The target is a CMP/dCMP-type deaminase domain-containing protein from the green algal family Scenedesmaceae, possibly just one domain of it. The site is a set of strands and their neighboring loops, rich in aromatic side chains.

Target sequence: MHPQFRSKVMFACFTAETSFSFASAGDHTDTPSCCAERNLLAAWVARASRAGVPRHQVVHWVRRKAGGSITVWRHLADGSLGVSVPCVVCKAALARFDLRVTCMVAPGQWYCGRLTEPGAPTAKATSAQRRFKFKS

The starting binder has 63 residues and presents two helices to the site: QKPVFSGGGSPEARAVIEKFSEEMSRILEEIAEAALKGNKKEVKRLAKELQELVRKMEEEIRQ

The two are predicted to dock like this:
Amino acid sequence: MHPQFRSKVMFACFTAETSFSFASAGDHTDTPSCCAERNLLAAWVARASRAGVPRHQVVHWVRRKAGGSITVWRHLADGSLGVSVPCVVCKAALARFDLRVTCMVAPGQWYCGRLTEPGAPTAKATSAQRRFKFKS
Amino acid sequence: QKPVFSGGGSPEARAVIEKFSEEMSRILEEIAEAALKGNKKEVKRLAKELQELVRKMEEEIRQ
């Protein structure tokens, strides 16, 4: 029996080494559409800052410490796995860190690679991003 | 020309990803159950399994 979520829930974690880093989209912040992958990156950027890492080295440091690969997944309200292609804002952030991304692109189908490569899935805006940033 | 699905864009990479996809799905469903129960230890254990699985998948893609 799958657990029931109140709505779809998005998660992300780095796939590197010993530290677990976990984030969800449902953290109840005031920011529009806080995607799990952006929350995760922000946390690691903050760690780099506290460690005294110079700004020009932050990307390299995060890739080394958290890993060069991130897995993003999403559960639908019925608990099953859904499409988890990063949104347009998160795609840009992940590309800035040159991360490989593992995500579901269709039921039972995964992508693993950089989102800027040929064959990468198409990013889309979230409903919240459409309300705040990409208002049509 | 048909779309390339996976990283590196080769049929070999796609085949590797498909090989790992069922186990990834199982681990992720278990992570969701553990997270909803508040079992942080189990989430961490399963996340480490996921990390290792994805690392193995990427290594096979690279071959």

Helix 1 lies across the target's W73, L81 and W110, while helix 2 runs from target F20 past T15 to R100 and C112. All structures and outcomes here are computed, and none has been confirmed by experiment. Each round mutates the parent, meaning the best design so far.

Round 1 makes E29W, E33S, K44L and Q51W, and the binder is predicted to grip far more loosely than the parent. The variant cannot be placed reliably, so its contacts are unknown. Q51 hydrogen-bonds to the backbone of target F14, which a bulky tryptophan may be unable to do, but any of the four could be responsible.

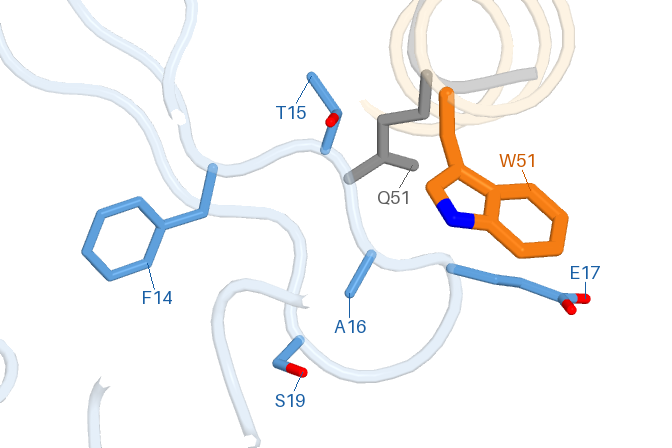
Q51W near target F14, T15 and E17, with the old side chain in gray, the new one in orange and target residues in blue. Only one of the repeated predictions is pictured each time, with dashes for its possible hydrogen bonds; some don't hold up in repeat predictions, and the text doesn't count them.

In round 2, the I17V, E33Q, V43I and E58K variant performs far worse than the parent in the model, and its position is uncertain. E58 forms a salt bridge with target R100, so lysine would turn attraction into repulsion. That is a plausible cause, though I17V also trims a side chain resting on target W110 and C112.

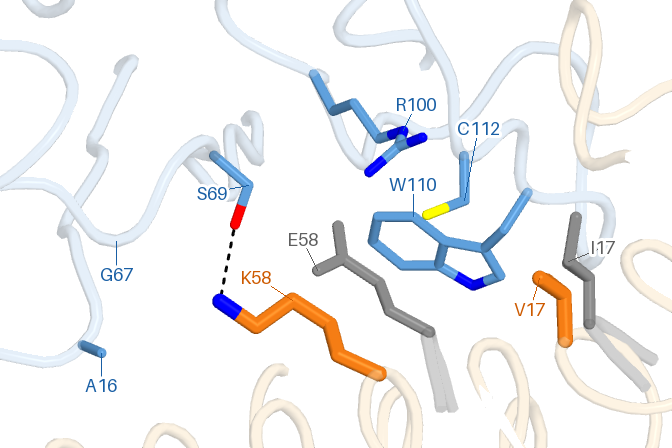
E58K and I17V with target S69, R100, W110 and C112.

Round 3 pairs M24W with V43M, which seems to hurt predicted binding badly. No dependable binding mode emerges. In the parent, M24 fits against target T102 and W110, and V43 meets target F20. A rigid indole may be too large to replace the flexible M24.

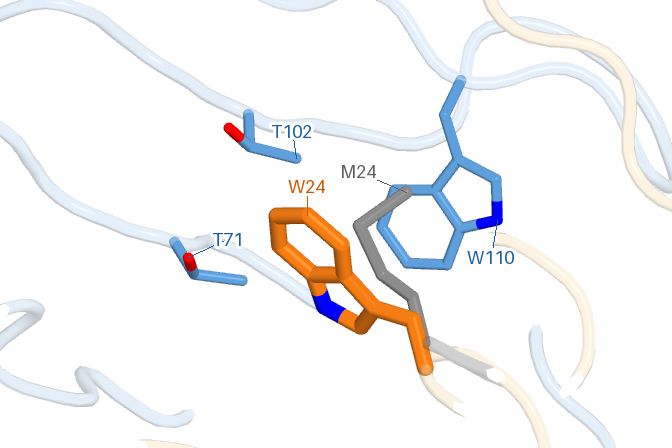
M24W with target T71, T102 and W110.

Carrying S21F and M24E in round 4, the modelled complex appears much less stable than the parent's, with no settled arrangement. S21 only grazes target G108 and W110, so phenylalanine adds bulk at the edge, while glutamate puts a charge where methionine lay against the tryptophan ring. Either could be costly.

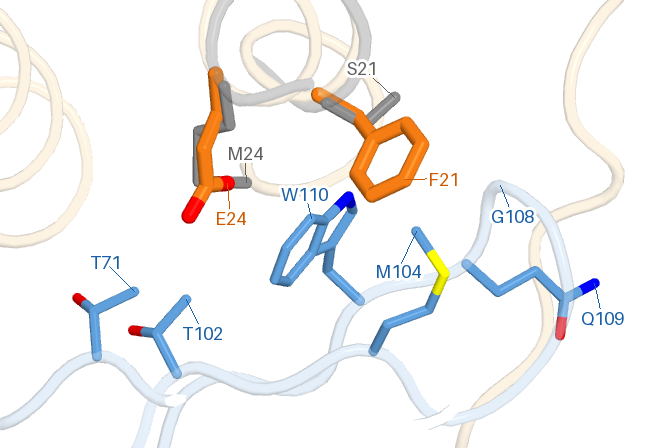
S21F and M24E, with the variant overlaid on the parent's pose, near target T102, G108 and W110.

With E29S and E58Y in round 5, the expected grip is far looser, and the binder again lacks a reliable placement. E29 hardly reaches the target, whereas E58 pairs with target R100 and hydrogen-bonds to target S69. Losing that carboxylate is the likelier problem.

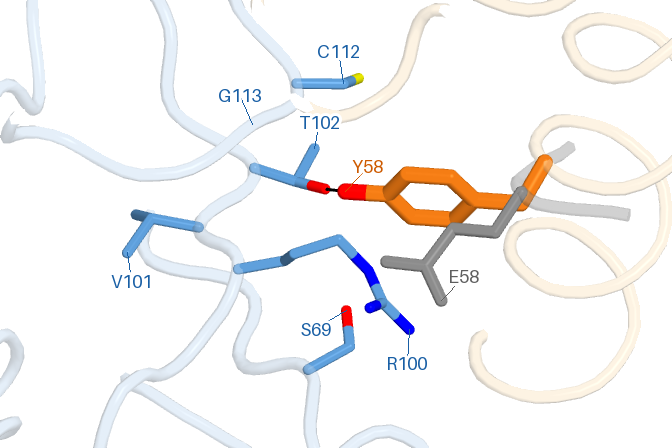
E58Y with target S69, R100 and C112.

Round 6 tests V43M alone, and the variant is predicted to perform better, becoming the parent. Both side chains contact target F20, but the longer, more flexible methionine presumably fits the ring better. This also points to M24W as the trouble in round 3.

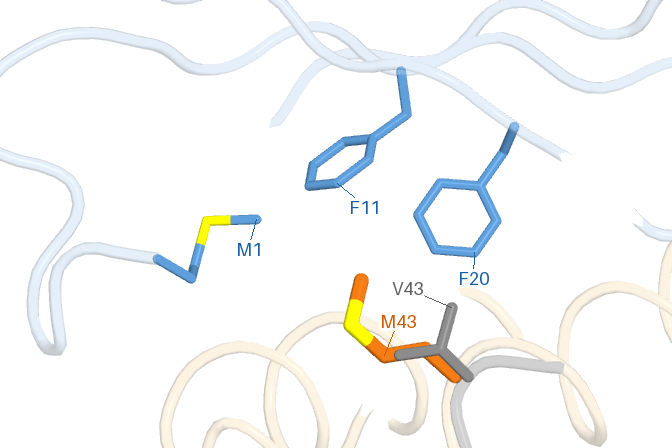
V43M with target M1, F11 and F20.

Q51H, in round 7, seems to hurt predicted binding. In this parent, Q51 hydrogen-bonds to the target backbone at F14 and E17. Histidine bonds to the backbone of T15 and A16 instead. Elsewhere, binder M43 gains target F22 and binder L50 loses target W73. Glutamine's reach and flexible amide probably suit this stretch of backbone better.

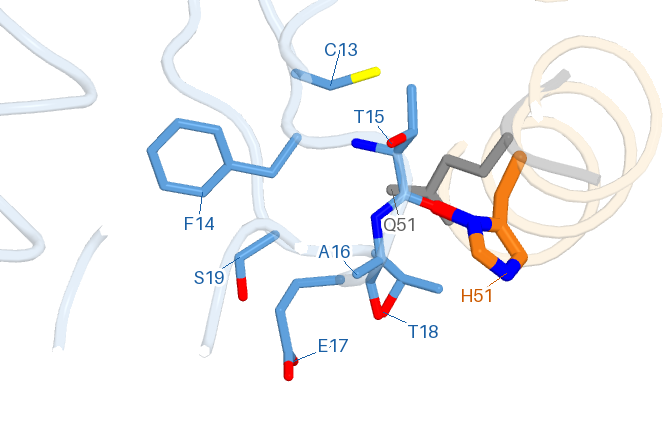
Q51H beside target residues C13 through S19.

With L50K in round 8, the computed complex appears far less stable, and its geometry is unresolved. L50 sits against target W73, so the likely cost is a charged amine in a hydrophobic spot. Since nothing else changes, the loss belongs to this mutation.

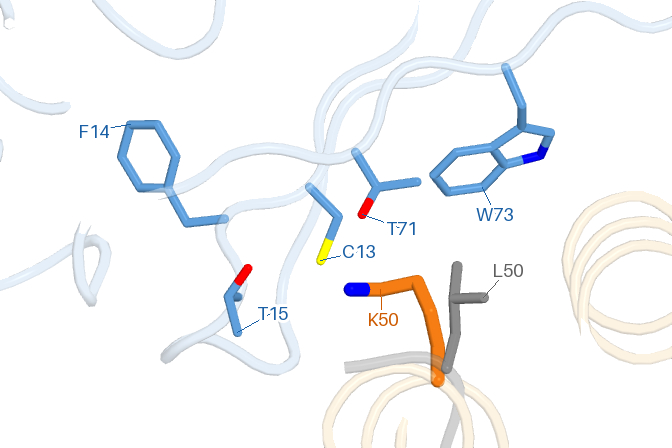
L50K with target C13, T71 and W73.

Once A35Y and M43V are made in round 9, the binder is predicted to grip about as tightly as the parent, which is kept. A35 has no consistent partner, while tyrosine reaches the target's F5, F11 and F22. V43 still touches target F20. Because M43V undoes an earlier gain, the new aromatic contacts probably make up the difference.

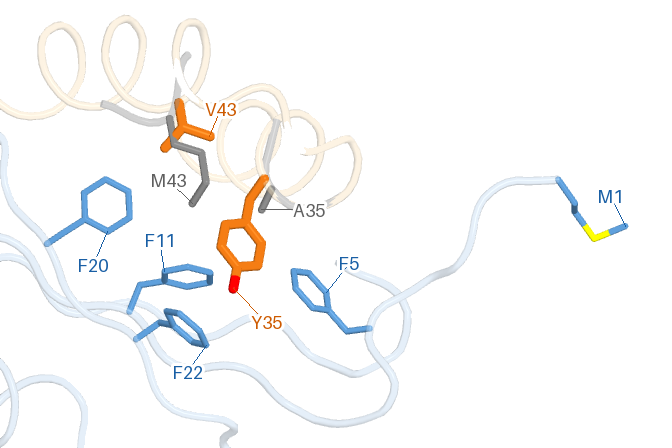
A35Y and M43V with target F5, F11, F20 and F22.

The K44T variant of round 10 performs worse in the prediction. Lysine and threonine both contact target T18. Binder V54 picks up target T15, while binder S21 loses its hydrogen bond to the backbone of target G108. Those distant changes suggest a small shift of the whole binder, but the local contacts do not explain the loss.

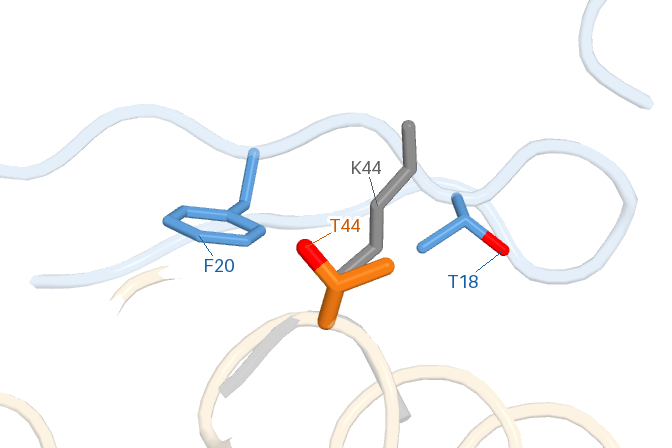
K44T with target T18 and F20.

Round 11 combines L36I and R55N, which seems to hurt modelled binding severely. L36 rests on target P3, and isoleucine, branching closer to the backbone, loses that contact. N55 gains a hydrogen bond to the backbone of target T15, which arginine only brushed, and binder S6 gains one to target R114. The added bonds evidently do not compensate, and neither mutation can be blamed alone.

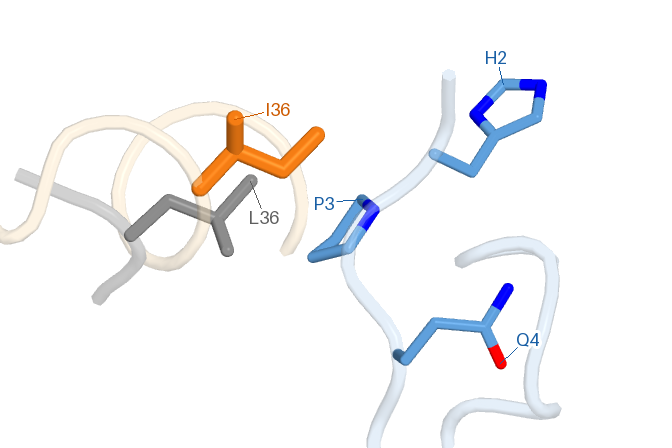
L36I with target H2, P3 and Q4.

Carrying R14F in round 12, the complex is predicted to be much less stable. R14 just skims target G119, and phenylalanine finds no lasting partner. The contacts do not account for so large an effect, though an exposed hydrophobic ring may be a poor substitute for a charged surface residue.

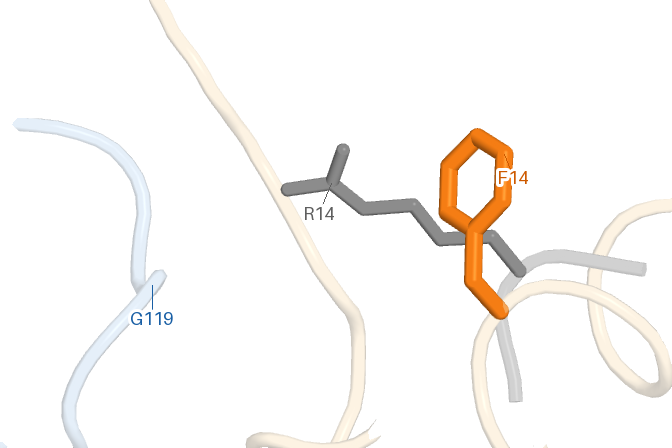
R14F near target G119.

Round 13 makes S6E and E58D, and the predicted grip is far looser, with no trustworthy placement. S6 lies near target R114 and E117, so a new charge there could matter. Aspartate keeps the charge at binder position 58 but is a methylene shorter, and may not reach target S69 and R100.

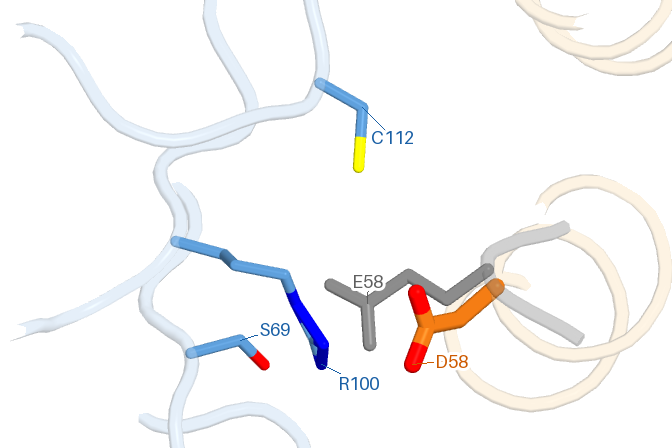
E58D with target S69, R100 and C112.

In round 14, the R14L and I17Y variant performs far worse in the model. L14 has no stable contact. I17 spans target W110, Y111 and C112, whereas tyrosine keeps only W110, adding a hydrogen bond to its backbone. Binder G8 loses its backbone hydrogen bond to target C112, although binder I31, A47 and Q51 gain contacts. Tyrosine may be displacing the loop, but losing R14 was already costly by itself.

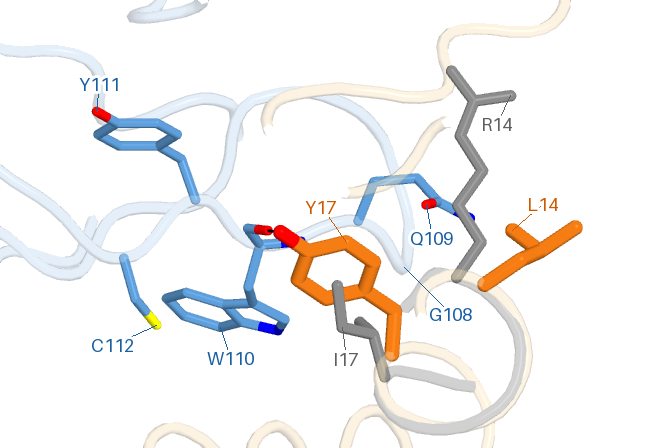
I17Y and R14L, with the parent overlaid on the new pose, near target W110, Y111 and C112.

Round 15 brings M24L, L28W, V54H and R55H, a set that seems very damaging to predicted binding and leaves the docking uncertain. V54 and R55 are marginal contacts, but M24 lies on target W110 and L28 sits among target W73, L81 and W110. Crowding by tryptophan at position 28 is a reasonable guess.

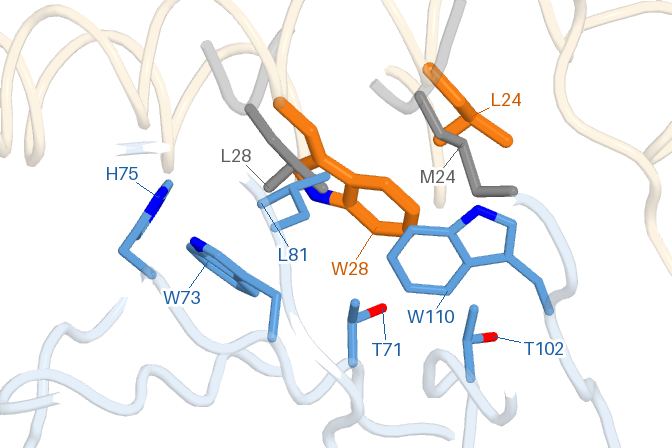
L28W and M24L with target W73, L81 and W110.

With G8Y in round 16, the modelled complex appears less stable. Tyrosine reaches target R100, but the main-chain hydrogen bond between binder G8 and target C112 disappears. Glycine probably allows a loop conformation that a residue with a side chain adopts less easily.

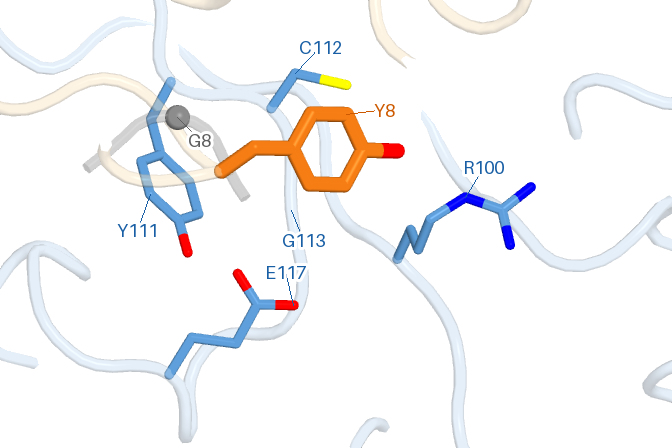
G8Y with target R100, Y111 and C112.

Once E29I and A32T are made in round 17, the binder is expected to grip more tightly, and both are carried forward. E29 has no regular partner, while isoleucine meets target L81. Threonine keeps alanine's contact with target H75, trades F5 for F11, and hydrogen-bonds to W73. Binder M24 regains target T102 as binder L50 loses W73. Both the hydrophobic contact and the hydrogen bond could contribute.

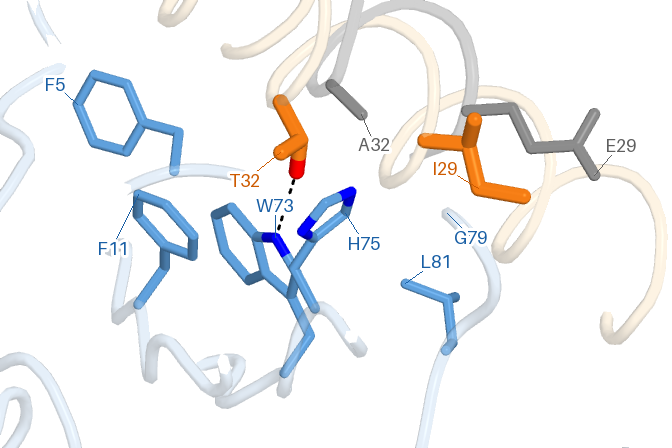
A32T and E29I with target F11, W73, H75 and L81.

In round 18, the G9N, S25T, L28A and K37A variant is predicted to perform better and becomes the parent. N9 hydrogen-bonds to the backbone of target P118 and touches G119, both of which glycine only grazed. T25 keeps serine's hydrogen bond to target W110 and adds contact with L81. A28 gives up target L81 and W110 but stays on W73, gaining a hydrogen bond to it through the binder backbone. A37 loses a faint contact with target M1.

Elsewhere, binder L50 recovers target W73, while binder I17, M24 and M43 lose target Y111, T102 and F20, respectively. The smaller residue at position 28 may let the helix settle closer, but the credit cannot be divided among the four.

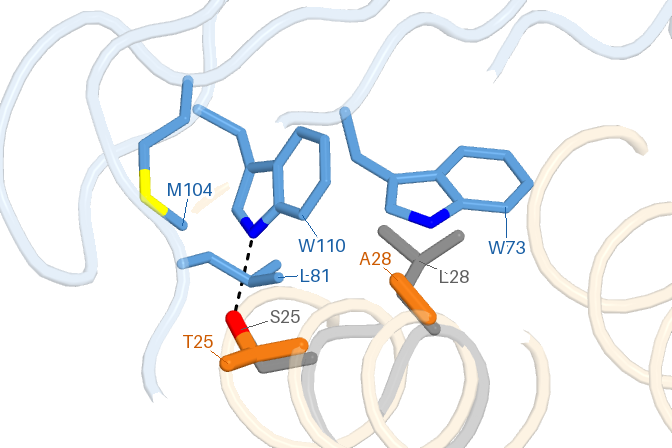
L28A and S25T with target W73, L81 and W110.

The round 18 design is the best overall, with a confidently modelled interface and far better predicted binding than the start. It carries G9N, S25T, L28A, E29I, A32T, K37A and V43M: QKPVFSGGNSPEARAVIEKFSEEMTRIAIEITEAALAGNKKEMKRLAKELQELVRKMEEEIRQ

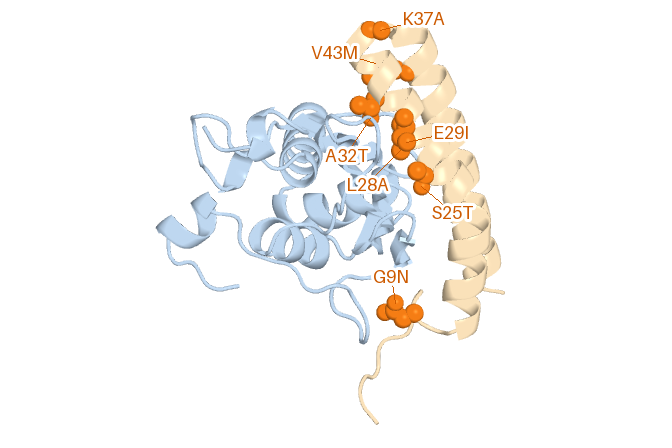
The final complex, with the target in pale blue, the binder in pale orange and side chains that differ from the start as orange spheres.

The predictions favor a binder that covers the target's W73, L81 and W110 with modestly sized side chains. Binder I17, M24, I29, I31 and L50 supply hydrophobic surface, alanine fits at 28, and threonines at 25 and 32 combine packing with hydrogen bonds to the two tryptophans. Much of this evidence comes from combined mutations. Methionine is preferred to valine at 43, although its F20 contact does not persist, and tyrosine at 35 looks promising near the target's phenylalanines.

Around that center, the predictions favor polar contacts with the right reach: binder Q51 to the backbone of target F14, glycine at 8 for the main-chain bond to target C112, and possibly N9 to target P118. Glutamate at 58 also looks worth keeping. It bonds to target S69, though the final model no longer shows its R100 salt bridge, and every variant replacing it fares far worse, always alongside other mutations. Binder R14 and K44 are best retained despite their modest contacts. The predictions argue against lysine at 50, tyrosine at 8, histidine at 51 and tryptophan at 24 and, less certainly, against large aromatics at 17 and 28.